# Nanobody substitutions against a bacterial VOC domain-containing protein

The target is a bacterial VOC domain-containing protein.

Target sequence: MSDLGLTHIALEVTDIDKSIEFYQKYARMKIVHRRVDEKTQVDVAWISDLTRPFVIVLLKMPKIKGKLLPQSHLGVALESREMVDLYCQEASAEGLLIDGPNDWGFPVGYWAYLQDPDGHTLEISFGQMIKFTVEQSI

Starting nanobody (numbered sequentially, not by an antibody scheme): EVQLVESGGGVVQPGGSLRLSCVASRIDISDNIMAWYRQTPGNQRDWLATIYTYGSTRYADSVKGRFTVSRDNAKNTVYLQMNSLRPEDTALYYCRDIYNNYWGQGTLVTVSS

Folding the sequences together gives this model.
């Protein structure tokens, strides 16, 4: 069976294990593949939330050349406004909260920006209704 | 459905210790990330500690050095060892399954002389 469509995004990271922990906690992702690449000797992880055939590719680098700054971010949906509040509190306690929670209403929703260990932005949100919007185009 | 049952709460004097247990059913905690929270009346739940699949742990500053999270995969149980307890640690204590977002019913800890 072949892949089709959007399958991944790649992020450069300096400490792949710390990055994995961040996305496991705040994005509920699991490791689906791990290797040291034979050609580049780069430590690589693929992580996914298993909701679709899509991965974040984590590439271990000694130095990050680019970051997802807040206007460029990954976004994940959470179950409720209460979950957004909880993760904001947890992220703040770990020094990882960039902004939020903010209540912008549909279609932007109730959202916050977190930074991962390398400064890549993760948006957590409730109320964007992405599935509904996409299904209107089928 | 996942069930998480906390136990081990009680009344303890300041400076004392307690060990909380969270027994899981219908999930295998060895593949999961588990966490402890607490809640006082009228407030949101506060995150305390997280234990990751391979044993890495993280703590809130308010409990770092006093509380230890651990797991026993054979008993499908997560523990919170609480030492040097203070009156401000009085709360309802919850465990949580992070991947599935299930919560226990909580166990009450009262720290008073």
């Amino acid at each position: 069976m072949s892949d089709l469509g959007l399958t991944h995004i790649a992020l450069e990271v300096t400490d792949i294990d710390k990055s994995i922990e961040f996305y496991q906690k705040y994005a509920r992702m699991k490791i689906v593949h791990r290797r040291v690449d034979e050609k580049t000797q780069v430590d690589v992880a693929w992580i996914s939330d298993l909701t679709r055939p899509f991965v974040i590719v984590l590439l271990k680098m000694p130095k990050i050349k680019g970051k997802l700054l807040p206007q460029s971010h990954l976004g994940v949906a959470l179950e409720s406004r209460e979950m957004v509040d909880l993760y904001c509190q947890e992220a703040s306690a770990e020094g990882l909260l960039i902004d939020g929670p903010n209540d912008w209403g549909f279609p932007v929703g109730y959202w916050a920006y977190l930074q991962d260990p390398d400064g890549h932005t993760l948006e957590i949100s409730f109320g964007q209704m992405i599935k509904f919007t996409v299904e209107q185009s089928i | 459905e996942v069930q998480l049952v906390e136990s081990g709460g009680g009344v303890v004097q300041p400076g004392g210790s307690l060990r909380l247990s969270c027994v899981a059913s219908r999930i295998d905690i060895s593949d999961n990330i588990m966490a402890w929270y607490r809640q006082t009346p009228g407030n949101q739940r506060d995150w305390l500690a997280t234990i990751y699949t391979y044993g890495s742990t993280r703590y809130a500053d308010s409990v770092k050095g006093r509380f230890t999270v651990s797991r026993d995969n054979a008993k499908n149980t997560v523990y919170l060892q609480m030492n040097s307890l203070r009156p401000e640690d009085t709360a309802l204590y919850y465990c949580r399954d992070i991947y599935n977002n299930y919560w226990g019913q909580g166990t009450l800890v009262t720290v008073s002389s």

Every structure and binding outcome here comes from computer prediction, not measurement.

## Step 1: T50D

What happens when T50, in the binder's CDR2, becomes aspartate?

T50D outperforms the starting design in silico and becomes the incumbent. The threonine hydrogen-bonds to K25 on a target helix, whereas aspartate rests against that lysine and forms a salt bridge. Charge pairing probably helps, although other contacts shift too: binder N32 gains a hydrogen bond to target K30, and binder R96 loses its salt bridge to target E90.

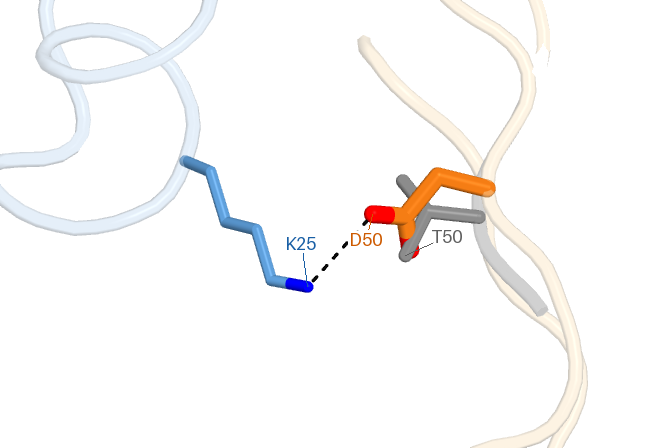
T50D beside target K25, with the old side chain gray, the new one orange and the target blue. Throughout, dashed lines are the polar contacts of just the one model drawn; some don't hold up in repeat predictions, and the text doesn't count them.

## Step 2: Y52S

How does the design fare with serine replacing the binder's CDR2 tyrosine at 52?

Y52S is a far poorer predicted binder and is discarded. In the incumbent, the ring lies against target E21. The variant cannot be placed reliably, so its contacts are unknown, but the loss of a broad surface against the helix is a plausible cause.

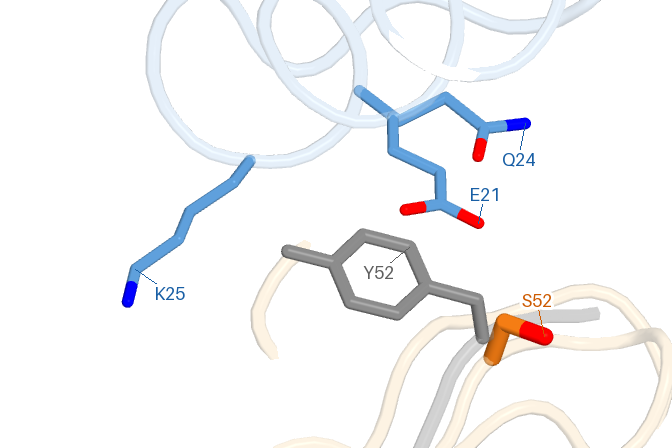
Y52S with target E21, Q24 and K25.

## Step 3: Y99S

What does serine do in place of Y99 in the binder's CDR3?

It underperforms the incumbent by a wide margin in silico and is dropped. The tyrosine leans on target R28 and K30, hydrogen-bonds to the backbone of target D49, and makes a backbone hydrogen bond with R28. Serine only grazes R28. It seems too small to cover the long arginine and lysine side chains.

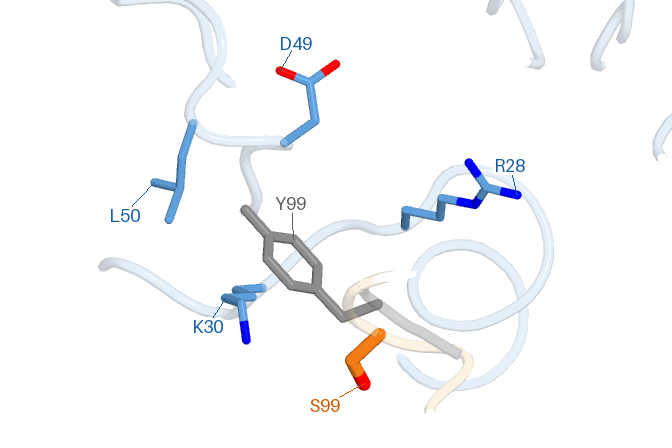
Y99S with target R28, K30, D49 and L50.

## Step 4: R58E

What follows from reversing the charge at position 58 of the binder's CDR2?

Predicted binding is poorer with R58E, so arginine stays. R58 forms a salt bridge with target E21. Glutamate pairs with target K18 instead, but sits near the like charge of target E94, as binder D50 now does too. Repulsion in this acidic neighborhood may outweigh the new pairing.

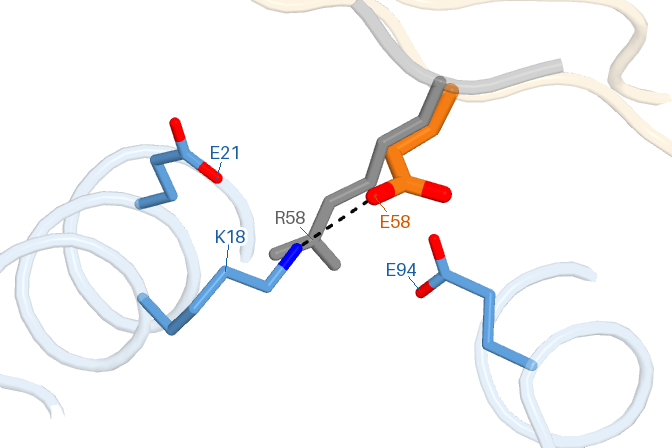
R58E with target K18, E21 and E94.

## Step 5: Y99Q

How does glutamine, a longer polar residue than serine, do at binder position 99?

Y99Q underperforms in silico, and the incumbent stands. Glutamine hydrogen-bonds to the backbone of target M29 but gives up tyrosine's contacts with target R28, K30 and D49. A flexible amide appears to be a poor replacement for a flat ring here.

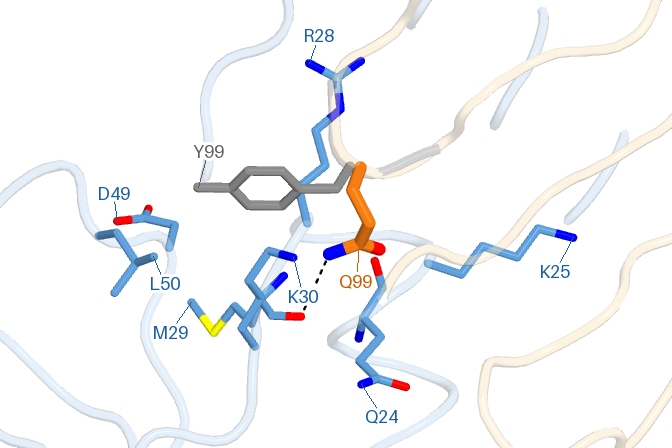
Y99Q with nearby target residues, including R28, M29, K30 and D49.

## Step 6: Y54S

What is the effect of exchanging Y54, in the binder's CDR2, for serine?

The result is a better predicted binder, making T50D+Y54S the incumbent. This tyrosine merely brushes target I31, while serine hydrogen-bonds to target E21. The ring probably contributes little, and a compact hydroxyl donor suits the nearby carboxylate.

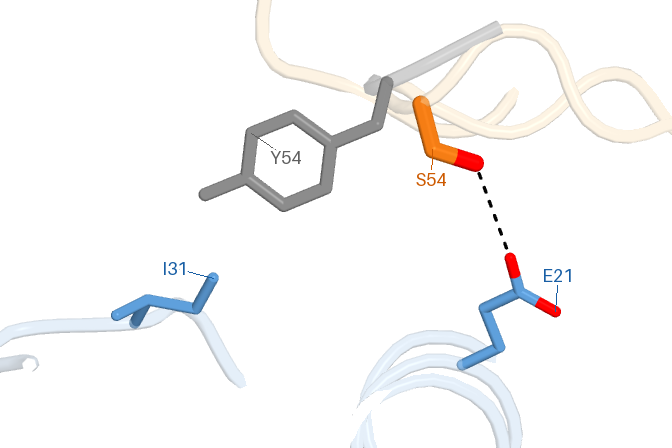
Y54S with target E21 and I31.

## Step 7: R58N

What if binder position 58 carries a neutral asparagine?

R58N performs about level with the incumbent in silico and is not adopted. In this background, arginine forms salt bridges with target E21 and E94 but lies near positively charged target K18. Asparagine hydrogen-bonds to E94, and binder S54 loses its bond to E21. Relief from repulsion may offset the lost attractions. Together with step 4, this suggests that avoiding negative charge here matters more than supplying positive charge.

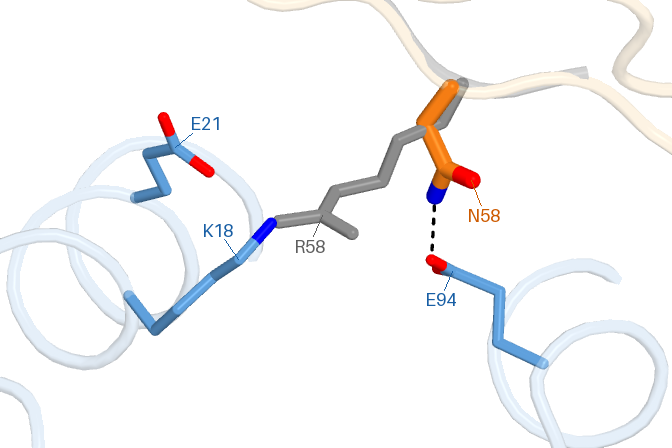
R58N with target K18, E21 and E94.

## Step 8: Y99F

What comes of removing just the hydroxyl from binder Y99?

Predicted binding is essentially unchanged, and tyrosine is retained. Phenylalanine loses the hydrogen bond to the backbone of target D49, but keeps the backbone bond with target R28 and nestles against target R28, M29, K30 and L50. Given the serine and glutamine results, the ring looks like the important part.

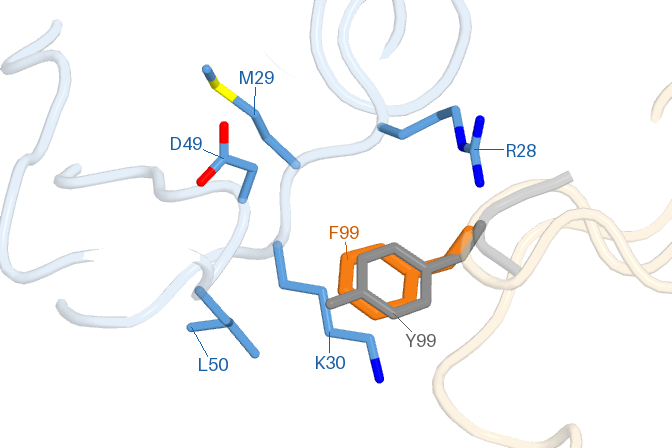
Y99F with target R28, M29, K30, D49 and L50.

## Step 9: I98T

How does threonine compare with isoleucine at position 98 of the binder's CDR3?

I98T outperforms the incumbent in silico, so T50D+Y54S+I98T is carried forward. Threonine keeps the backbone hydrogen bond with target R28 and gives up isoleucine's contact with target K25. Elsewhere, binder D31 in CDR1 gains a salt bridge and a backbone hydrogen bond with target K30, while binder Y99 loses its hydrogen bonds. Threonine's own contacts do not explain the gain, which may come from the loops settling differently.

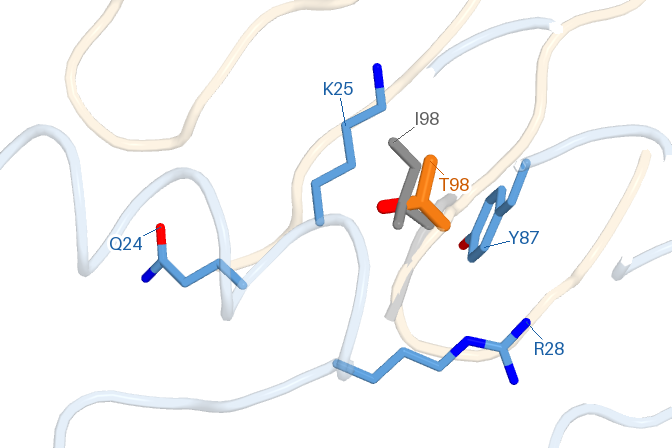
I98T with target Q24, K25, R28 and Y87.

## Step 10: Y52N

What happens with asparagine at binder position 52?

Y52N falls far below the incumbent in silico and is set aside. The tyrosine now lies across both E21 and K25 of the target. No trustworthy arrangement of the complex emerges with asparagine, so, as in step 2, the need for a large side chain is only an inference.

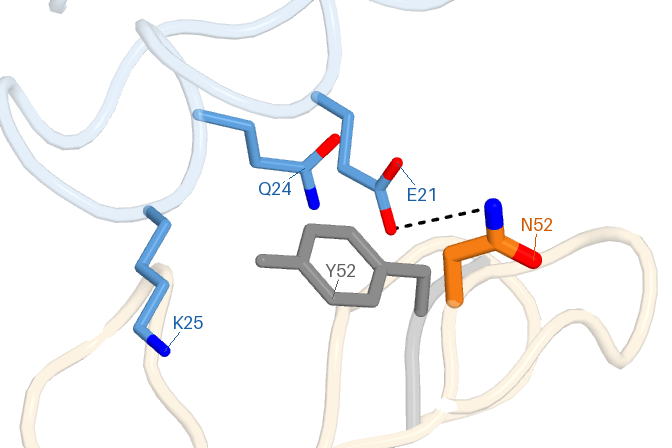
Y52N with target E21, Q24 and K25.

## Step 11: S56Y

How does the binder respond when S56 in CDR2 becomes tyrosine?

It becomes a much poorer predicted binder, so serine remains. S56 hydrogen-bonds to target E21, whereas tyrosine only presses against it. Binder S54 also loses its bond to E21, and framework residue W47 loses contact with target A93. The ring may crowd a spot better suited to small donors.

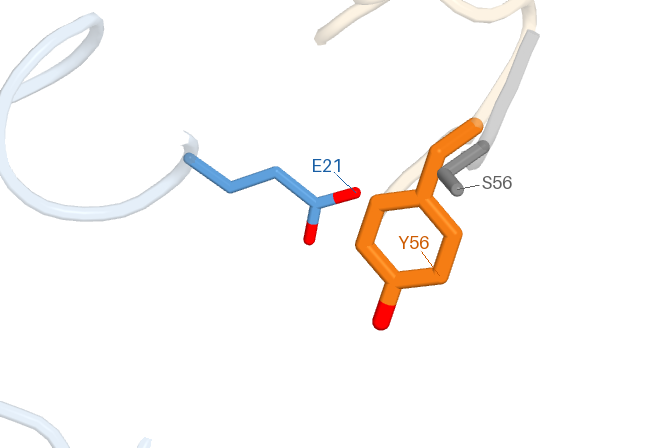
S56Y with target E21.

## Step 12: Y99F

What does phenylalanine do at binder position 99 now that T98 is its neighbor?

In silico, Y99F again roughly ties with the incumbent, which is kept. Both rings rest on target R28 and K30, and phenylalanine adds a backbone hydrogen bond with R28. The hydroxyl thus appears dispensable in both backgrounds.

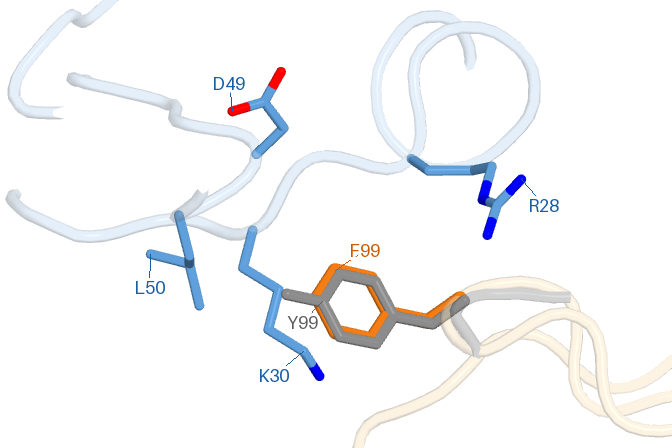
Y99F with target R28, K30, D49 and L50.

## Step 13: S54N

What changes when asparagine replaces the serine at binder position 54?

S54N is a poorer predicted binder and is not kept. Both side chains hydrogen-bond to target E21, so the contacts do not account for the difference. Since serine also outperforms tyrosine in silico, small size or the geometry of its bond may matter.

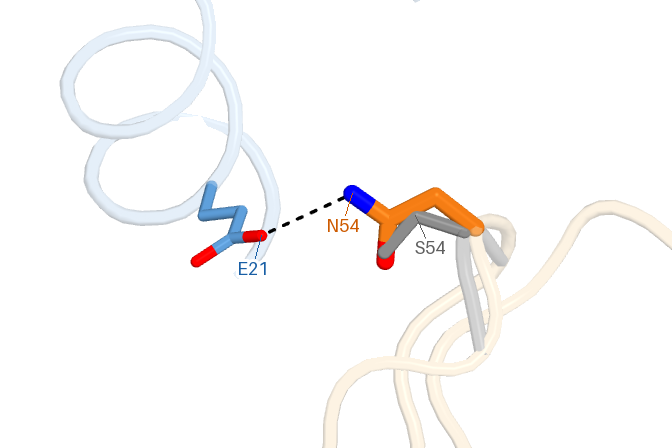
S54N with target E21.

## Step 14: D50N

What is the result of swapping the binder's D50 for its neutral counterpart, asparagine?

The variant underperforms in silico, leaving aspartate in place. D50 forms a salt bridge with target K25 despite lying near acidic target E90. Asparagine still touches K25 but offers a hydrogen bond instead, and binder Y52 loses contact with that lysine. Neutral threonine and asparagine both trail aspartate, which suggests that the charge is worth the nearby repulsion.

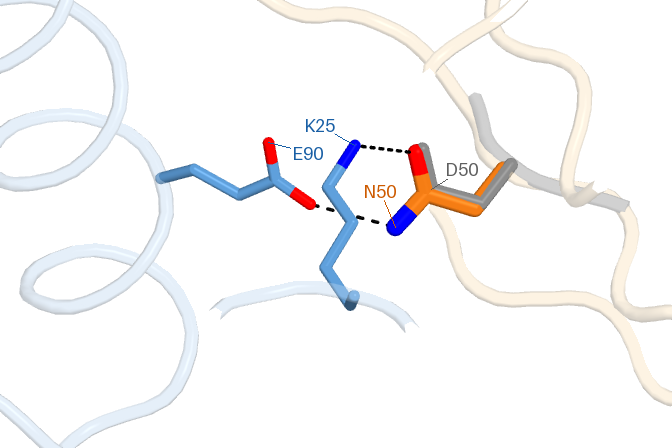
D50N with target K25 and E90.

## Step 15: Y52S

How does serine at binder position 52 fare alongside S54 and T98?

Y52S is once more a far poorer predicted binder, and the incumbent holds. This time serine is seen touching and hydrogen-bonding to target E21, but tyrosine's contact with target K25 is gone. Binder R58 also loses its salt bridge to E21 and ends up near the like charge of K25. A hydrogen bond apparently cannot replace the ring's coverage of the helix.

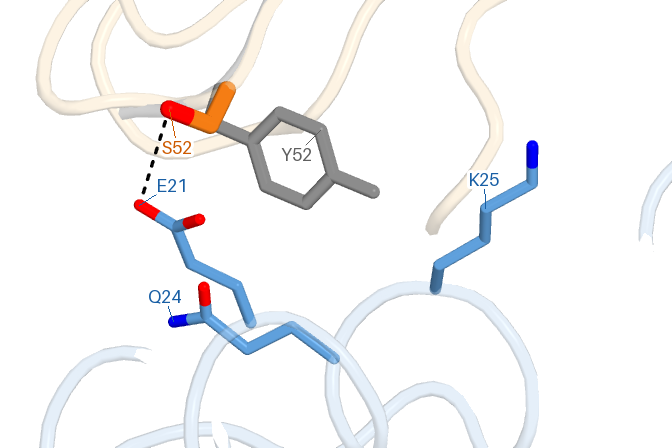
Y52S with target E21, Q24 and K25.

## What this target wants from a binder

The best design overall is T50D+Y54S+I98T, a far better predicted binder than the start, with a confidently modelled interface.

Final sequence: EVQLVESGGGVVQPGGSLRLSCVASRIDISDNIMAWYRQTPGNQRDWLADIYTSGSTRYADSVKGRFTVSRDNAKNTVYLQMNSLRPEDTALYYCRDTYNNYWGQGTLVTVSS

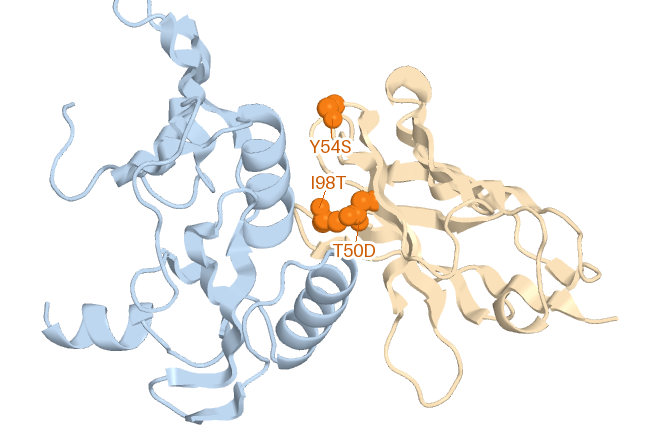
The final complex, with the target pale blue, the binder pale orange and the side chains that differ from the start as orange spheres.

Against the target helix bearing E21 and K25, the predictions favor a negative charge at binder position 50, tyrosine at 52, and small serine donors at 54 and 56. Binder position 58, near target E21 and E94, accepts arginine or asparagine.

Around target R28 and K30, they favor an aromatic ring at binder position 99, either tyrosine or phenylalanine, and threonine over isoleucine at 98. Binder D31 and N32 add polar contacts with K30.

The binder's framework residues Y37, R45, W47 and W103, with R96 in CDR3, meet the target helix running from L86 to A93 through aromatic contacts and hydrogen bonds. These positions are never varied, so their preferences remain untested.

In the binder, the predictions argue against trading the rings at 52 or 99 for smaller polar residues, enlarging 54 or 56, neutralizing 50, or placing a negative charge at 58.